Mutating a helical minibinder against the ribosomal silencing factor RsfS

The starting design is an 85-residue helical minibinder that lays its third helix across a β-sheet and the neighbouring loops of RsfS, a bacterial ribosomal silencing factor. Its second and fourth helices touch the target on either side. The structures and binding effects described here all come from computation, not measurement.

Target sequence: MQTLTKLTSSKALMEFIEHFLDSKKAKDIVSINLEGKSAMADYLVIATGTSQRQVASMAELLREELKKKGIRNIHIEGLPQGDWVLVDAGDVIIHLFRHEIRSYYNLEKMWGMEHLEKNPKATRF

Starting binder: MSLEELLDILVNGGAFMDDDAFRDIAYAVIESIFEERGYSEEERVKLRPAKLDLVRKWRRKAKKGELTPEAMIEDFDEMVEKLLQ

Modelled complex:
């Protein structure tokens, strides 16, 4: 049974990020629960944009939305180029990839497959 | 600065560093390993997203007093094994 704790806040943050990325038409959004598996974060979110511009735009807009929610220590790597962008929101880390290069980096393999959605087609298209 | 010296700085001082200082030194650790082992520019580019995740992991472990040089090398080796095969 979930309680109203820090853990609930991490999941709520992750879910906000998923909904935000979906609203911006990101593809193949995958969330990986890292609790108990890695100190890196509580959740890892990976998503695909169709262009460098969309990837960069989603990252910048996400940073602004997270600031509005009081998250101040946001670190971003990969701007302005937008082939791959990391957004560090503390308990949740977000990687945004241009479509052509996501499989090249294969971050899902590094962080374990048992918490990944095995069928990306089941997400929003 | 040698790889051993960089690792020592993070392990013994990392809990007390600000985030930017930790990140810079952790990047230097990874760059030193890349140079010692002769990784190509293409390999380094392929590892870049995982490298940033790894530095984040090390930062959180350092704040808990759980970082060790051996674990950092194991983390690096695991990253390479999973992503460059």
């Amino acid at each position: 049974m979930q309680t109203l704790t820090k853990l609930t806040s991490s999941k709520a943050l992750m879910e906000f990020i998923e909904h935000f990325l979906d609203s911006k038409k990101a593809k193949d959004i995958v969330s990986i629960n890292l609790e108990g598996k890695s100190a890196m974060a509580d959740y890892l979110v990976i998503a695909t944009g169709t262009s460098q511009r969309q990837v960069a735009s989603m990252a910048e807009l996400l940073r602004e939305e997270l600031k509005k929610k009081g998250i101040r220590n946001i670190h971003i790597e990969g701007l302005p180029q937008g082939d791959w962008v990391l957004v560090d929101a503390g308990d949740v880390i977000i990687h945004l990839f241009r479509h052509e290069i996501r499989s090249y980096y294969n971050l899902e393999k590094m962080w374990g497959m048992e918490h990944l959605e095995k069928n990306p087609k089941a997400t929003r298209f | 600065m040698s790889l051993e010296e960089l690792l020592d700085i993070l392990v013994n001082g990392g809990a007390f560093m600000d985030d930017d200082a930790f990140r810079d030194i952790a990047y230097a650790v990874i760059e030193s390993i890349f140079e010692e082992r002769g990784y190509s520019e293409e390999e380094r580019v392929k590892l870049r997203p995982a490298k940033l995740d790894l530095v984040r992991k090390w930062r959180r472990k350092a704040k808990k007093g759980e970082l060790t040089p051996e674990a950092m090398i194991e983390d690096f080796d695991e990253m390479v094994e999973k992503l460059l095969q």

Along helix 3, the binder's R48, P49 and L52 gather around the target's W84, while its D53 hydrogen-bonds to the target's H95 and W111. Farther along, binder residues R56 and R60 reach acidic side chains and loop backbone on the target. Helix 2 meets the target's H75 and E77, and helix 4 rests against its M110. Each mutant below is compared with the baseline, meaning the best design up to that point.

The first mutant, R56K in helix 3, is predicted to improve binding. The arginine forms a salt bridge with the target's D88, hydrogen-bonds to the backbone of G90 and lies against M40 and I93. Lysine keeps all of that, and the binder's R60 picks up a hydrogen bond to the target's M40 backbone. The smaller charged tip may simply fit this spot more easily. K56 goes into the baseline.

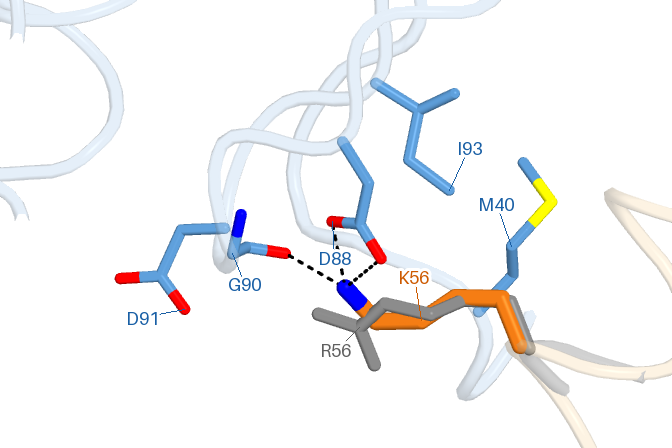
R56K with the target's M40, D88, G90 and I93; in the close-ups the old side chain is gray, the new one orange and the target's residues blue. Dashes in these pictures mark polar contacts in a single prediction; only those that persist from model to model count as bonds in the text.

With P49L and D53F together, both in helix 3, computed binding goes up. The proline touches the target's W84, F97, Y105 and L107, whereas leucine reaches W84, L86, H95, M110 and W111. Phenylalanine gives up the aspartate's hydrogen bonds to H95 and W111 and settles among M40, M110 and W111. The pose shifts too: the binder's Y27 moves its hydrogen bond from the target's E77 to H75, binder V45 meets target W84, and binder K46 leaves target Y104. Covering a largely nonpolar patch with nonpolar side chains is a plausible source of the gain, though neither mutation can be credited alone. Both are kept.

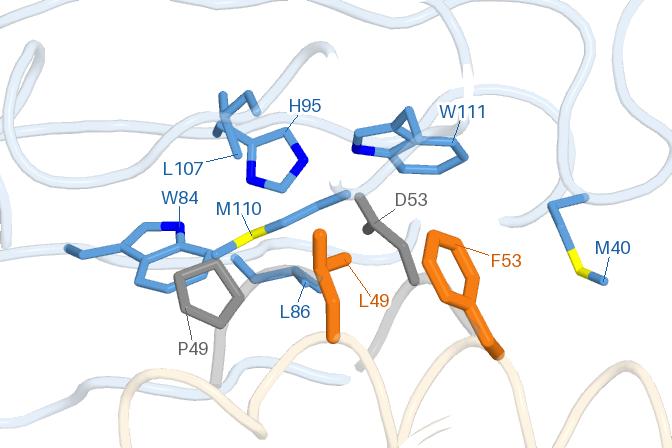
P49L and D53F with the target's M40, W84, L86, H95, M110 and W111.

Pairing D20H in helix 2 with R48P in helix 3 puts the design far behind in the prediction, with no reliable bound pose. In the baseline, D20 only grazes the target's N73, but R48 lies against the target's E77 and W84 and hydrogen-bonds to the W84 backbone. Proline cannot donate that bond and tends to disrupt a helix, so it is the likelier culprit, although the pair leaves this open.

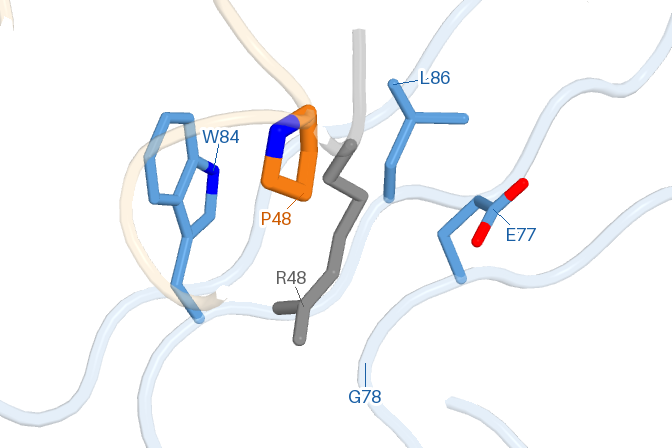
R48P with the target's E77, G78, W84 and L86.

D20E on its own leaves predicted binding about the same. Glutamate keeps the negative charge and, like aspartate, just brushes the target's N73, so the extra length seems to find nothing useful. The baseline keeps D20.

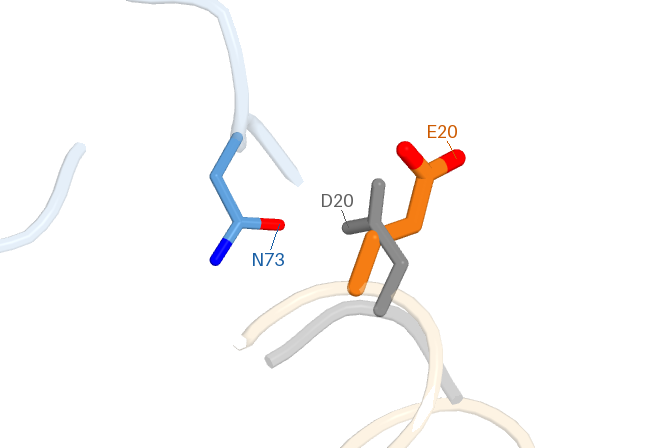
D20E beside the target's N73.

L49E is predicted to impair binding severely, and the complex can no longer be modelled with confidence. The leucine sits among the target's W84, L86, H95, M110 and W111. A carboxylate there would have to shed its water in mostly nonpolar surroundings, which probably costs far more than it returns.

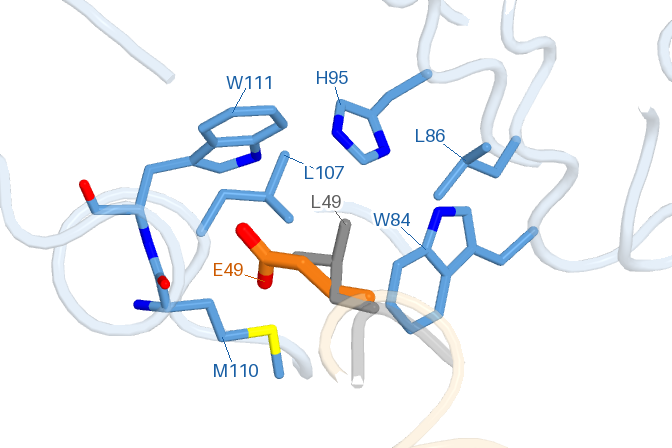
L49E laid onto the earlier design's pose, with the target's W84, L86, H95, M110 and W111.

For R23K in helix 2 combined with L52Y in helix 3, predicted binding is much weaker and no dependable pose emerges. R23 rests on the target's H75, while L52 fits against its L86, D88, I93 and W111. Lysine is a fairly mild replacement, whereas tyrosine brings a large ring and a hydroxyl into the middle of the interface. Crowding at position 52 is a reasonable guess, but the two effects cannot be separated.

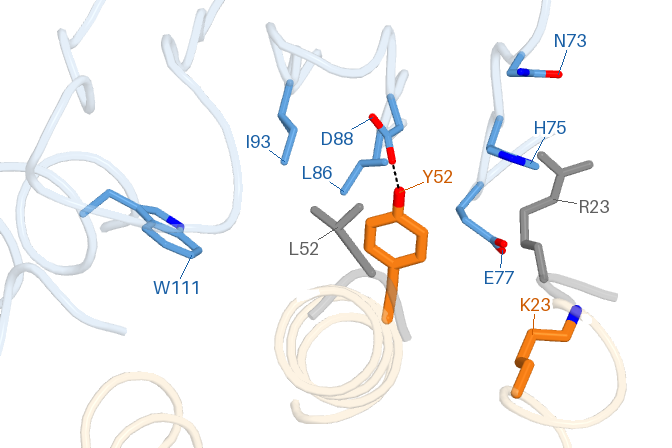
L52Y and R23K with the target's H75, L86, D88, I93 and W111.

K51N, in helix 3, is far inferior by the score, and its placement on the target becomes uncertain. The lysine forms a salt bridge with the target's E77. Asparagine is shorter, uncharged and less comfortable in a helix, so it presumably cannot hold this edge of the interface as lysine does.

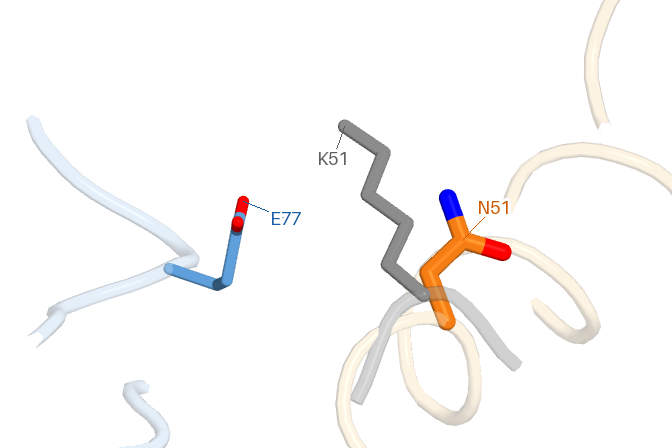
K51N with the target's E77.

The helix 2 mutation I30A comes out ahead in the prediction. Neither isoleucine nor alanine makes a lasting contact with the target here, but the neighbours rearrange. The binder's R23 leaves the target's H75 and hydrogen-bonds to the N73 backbone, binder D24 also meets N73, and binder Y27 moves its hydrogen bond from the target's H75 to D88. The effect looks indirect, perhaps because a smaller side chain lets helix 2 settle differently. A30 joins the baseline.

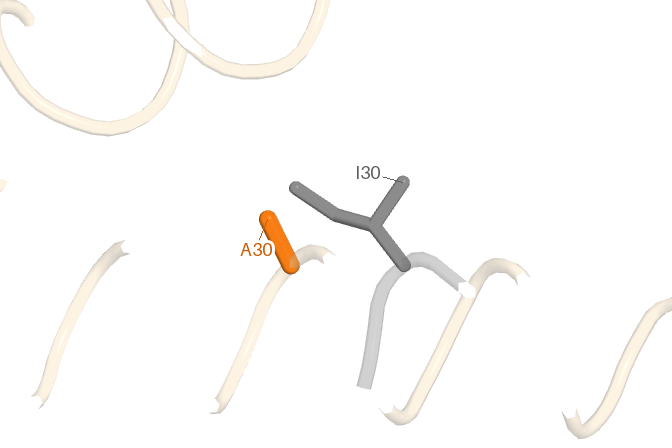
I30A, with no target residue close enough to be drawn.

With R48Q, computed binding goes down. Glutamine keeps the hydrogen bond to the target's W84 backbone and still touches E77, but loses the arginine's packing against W84 and L86. The binder's L49 also slips away from the target's L86 and H95, and new contacts from binder residues R23, K46 and K51 do not make up for it. The backbone bond alone is evidently not enough: arginine's length, and perhaps its charge near E77, seem to matter too.

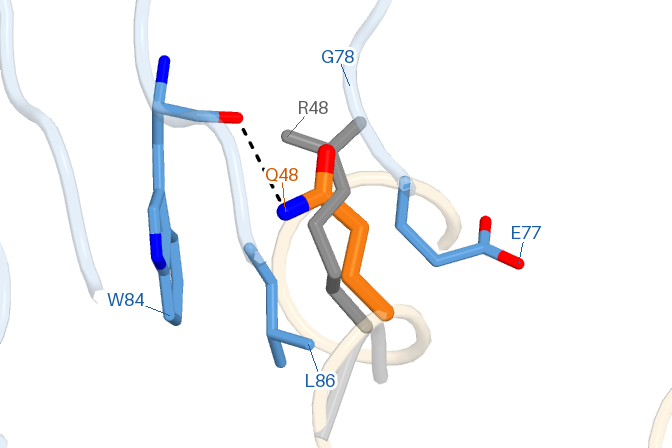
R48Q with the target's E77, W84 and L86.

F53R falls a long way behind in the prediction and yields no trustworthy pose. The phenylalanine ring lies among the target's M40, M110 and W111, whose methionine and aromatic side chains suit it well. Arginine brings a strongly hydrated positive charge to the same place, probably with no acidic partner to offset it.

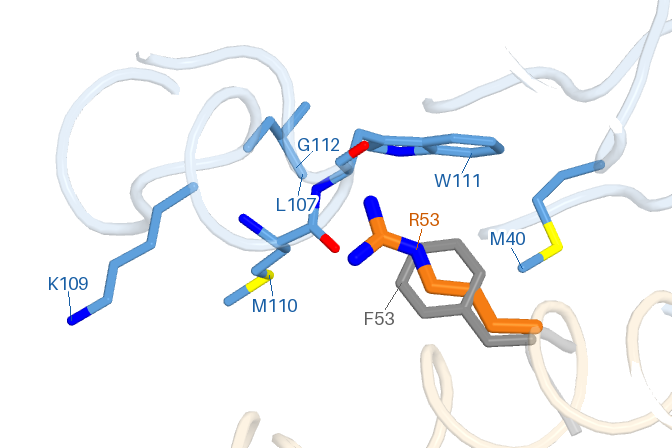
F53R laid onto the earlier design's pose, with the target's M40, M110 and W111.

Y27R, in helix 2, makes predicted binding much weaker. The tyrosine leans on the target's H75 and D88 and hydrogen-bonds to D88. Arginine stays against H75, hydrogen-bonds to it and forms a salt bridge with E77. Meanwhile the binder's R23 pairs with the target's D88, and binder D24 loses target N73. These contacts look attractive and do not explain so large a drop. Possibly a rigid ring holds this flank better than a flexible charged chain.

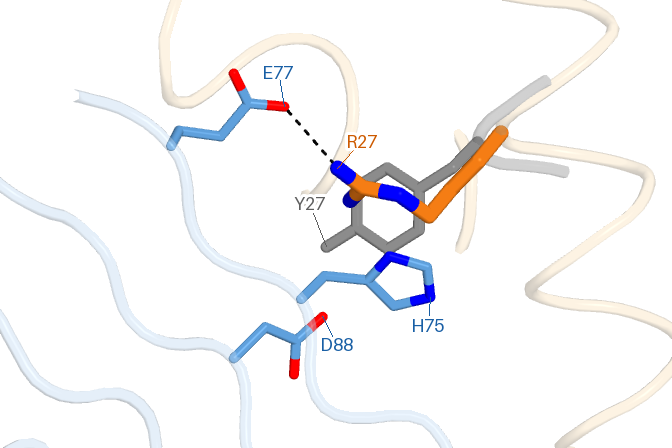
Y27R with the target's H75, E77 and D88.

Computed binding drops sharply with K56I, and the binder has no well-defined position on the target. The lysine lies along the target's M40 and uses its amino group to engage both D88 and the G90 backbone. Isoleucine can make neither polar interaction. Since arginine also makes both, this site appears to want a long, positively charged hydrogen-bond donor.

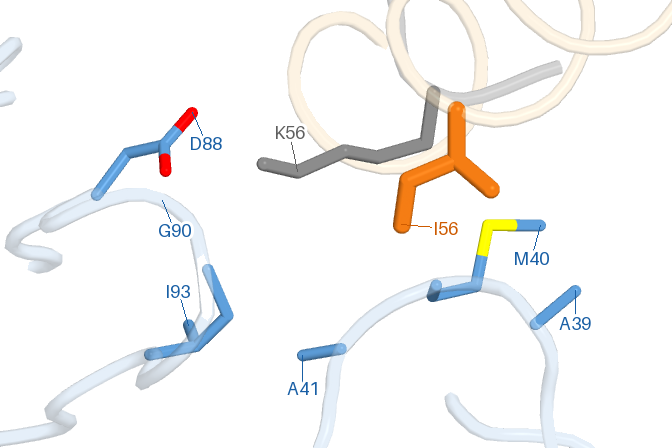
K56I laid onto the earlier design's pose, with the target's M40, D88, G90 and I93.

The double mutant K51I and R60H, both in helix 3, is predicted to impair binding greatly, again without a credible pose. Isoleucine removes the charge that pairs with the target's E77, and histidine shortens a side chain that rests on the target's A39. The K51N result suggests that losing the lysine could be enough, but the histidine's share is unknown.

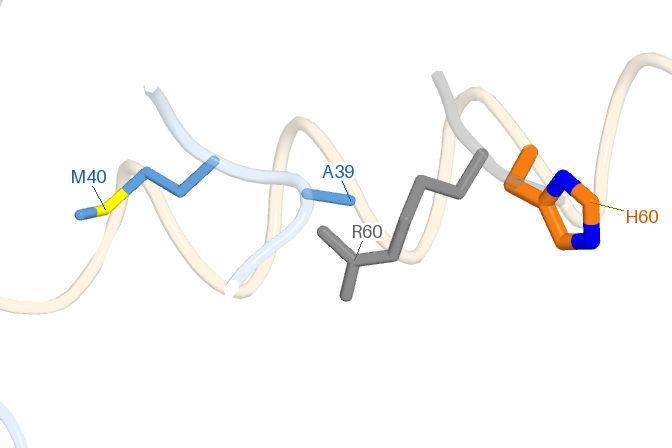
R60H with the target's A39 and M40.

R48Y is much inferior by the score. Tyrosine keeps only a contact with the target's E77, losing the packing on W84 and L86 as well as the hydrogen bond to the W84 backbone. It fares worse than glutamine, which retains that bond. Both results fit a site that needs a long, flexible side chain able to lie along the sheet and reach its backbone.

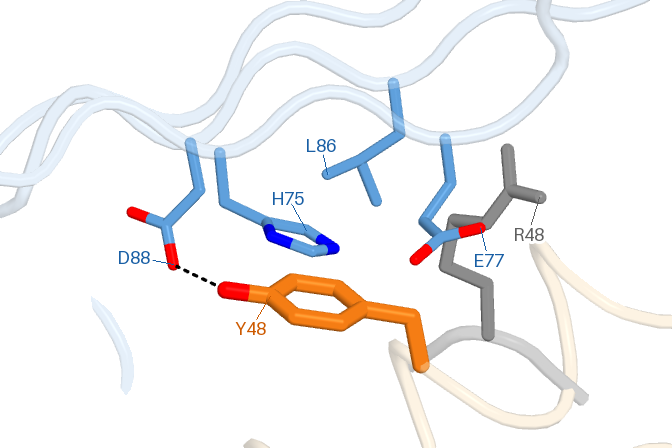
R48Y, with the old binder laid onto the new pose, and the target's H75, E77, L86 and D88.

With K46V, in helix 3, the design comes out far behind in the prediction and no convincing complex forms. The lysine only skims the target's M110, so lost contacts hardly account for this. Valine is β-branched and a poorer helix former, and it may unsettle the helix that carries most of the interface.

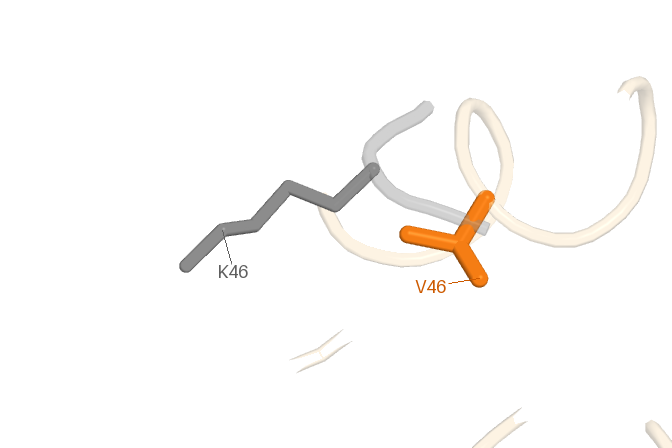
K46V laid onto the earlier design's pose, with no target residue close enough to be drawn.

Predicted binding is stronger with R23N in helix 2. The arginine hydrogen-bonds to the backbone of the target's R72 and N73, while asparagine makes only glancing contact with N73. The binder's D24 loses N73 as well, though its R60 gains a hydrogen bond to the target's A39 backbone. The local contacts do not explain the gain; removing a positive charge near the target's R72 might contribute. N23 is carried forward.

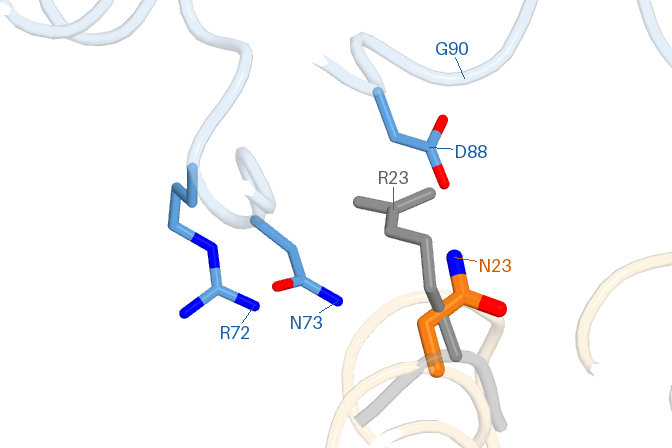
R23N with the target's R72, N73, D88 and G90.

L83Q, near the end of helix 4, is superior by the score. Leucine simply rests against the target's M110. Glutamine keeps that contact and adds a hydrogen bond to the M110 backbone. The binder's terminal Q85 also gains a backbone hydrogen bond to the target's K109, while binder R60 loses touch with target M40. A side chain that can both pack and donate a hydrogen bond seems well suited to this rim of the site, and Q83 enters the baseline.

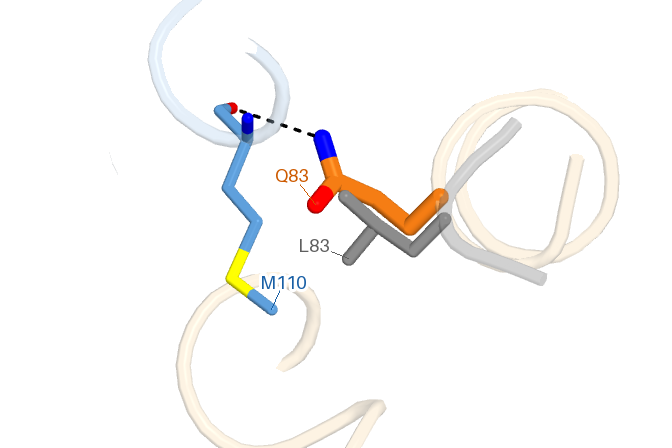
L83Q with the target's M110.

K51R sends computed binding steeply down. Arginine keeps both the packing and the salt bridge with the target's E77, and the binder's R48 and L49 even gain contacts with the target's E77 and W84, respectively. Farther along the helix, however, binder K56 loses its hydrogen bond to the target's G90 backbone, and binder R60 loses its bond to the A39 backbone. The bulkier group may nudge the helix away from those loops. Taken with K51N, this suggests that the position needs lysine's size as well as its charge.

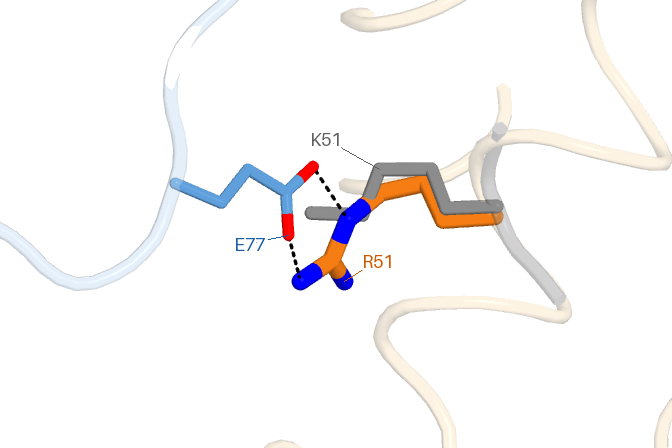
K51R with the target's E77.

R60K, toward the end of helix 3, comes out about level in the prediction. Lysine makes the same hydrogen bond to the target's A39 backbone as arginine, so either long donor appears to serve. The baseline keeps R60.

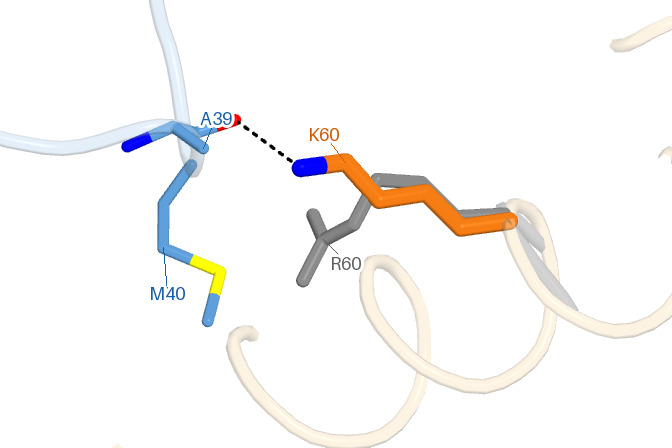
R60K with the target's A39 and M40.

The best design overall is the baseline reached with L83Q, carrying R23N, I30A, P49L, D53F, R56K and L83Q. It comes out far ahead of the starting design in the prediction, and its interface is modelled with confidence. In that model, the binder's D20 also forms a salt bridge with the target's R72.

Final binder: MSLEELLDILVNGGAFMDDDAFNDIAYAVAESIFEERGYSEEERVKLRLAKLFLVKKWRRKAKKGELTPEAMIEDFDEMVEKQLQ

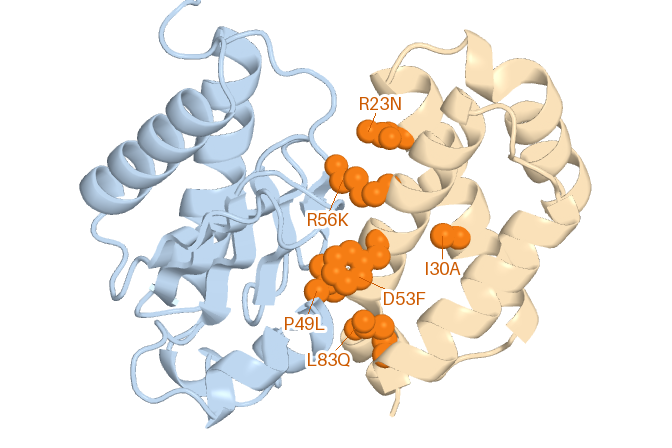
The whole final complex, with the target pale blue, the binder pale orange and the side chains that differ from the start shown as orange spheres.

For this face of RsfS, the predictions favor a helix with a nonpolar centre bordered by long basic side chains. The binder's L49, L52 and F53 cover the patch formed by the target's M40, L86, I93, H95, M110 and W111. Around them, the binder does best with arginine at 48, lying along the target's W84 and bonding to its backbone, lysine at 51 for the target's E77, and lysine at 56 for its D88 and G90 backbone. Either arginine or lysine at 60 reaches the target's A39 backbone. On the flanks, the predictions favor tyrosine at 27 against the target's H75 and D88, glutamine at 83 for its M110 backbone, and the smaller asparagine and alanine at 23 and 30.

The changes they disfavor are charge at binder positions 49 and 53, loss of the basic side chains at 48, 51 and 56, and valine at 46. Proline at 48 and a bulky ring at 52 are also suspect, though each appears only alongside another mutation. Nor is a salt bridge enough in itself: arginine at either 27 or 51 pairs with the target's E77, yet predicted binding is much weaker in both cases.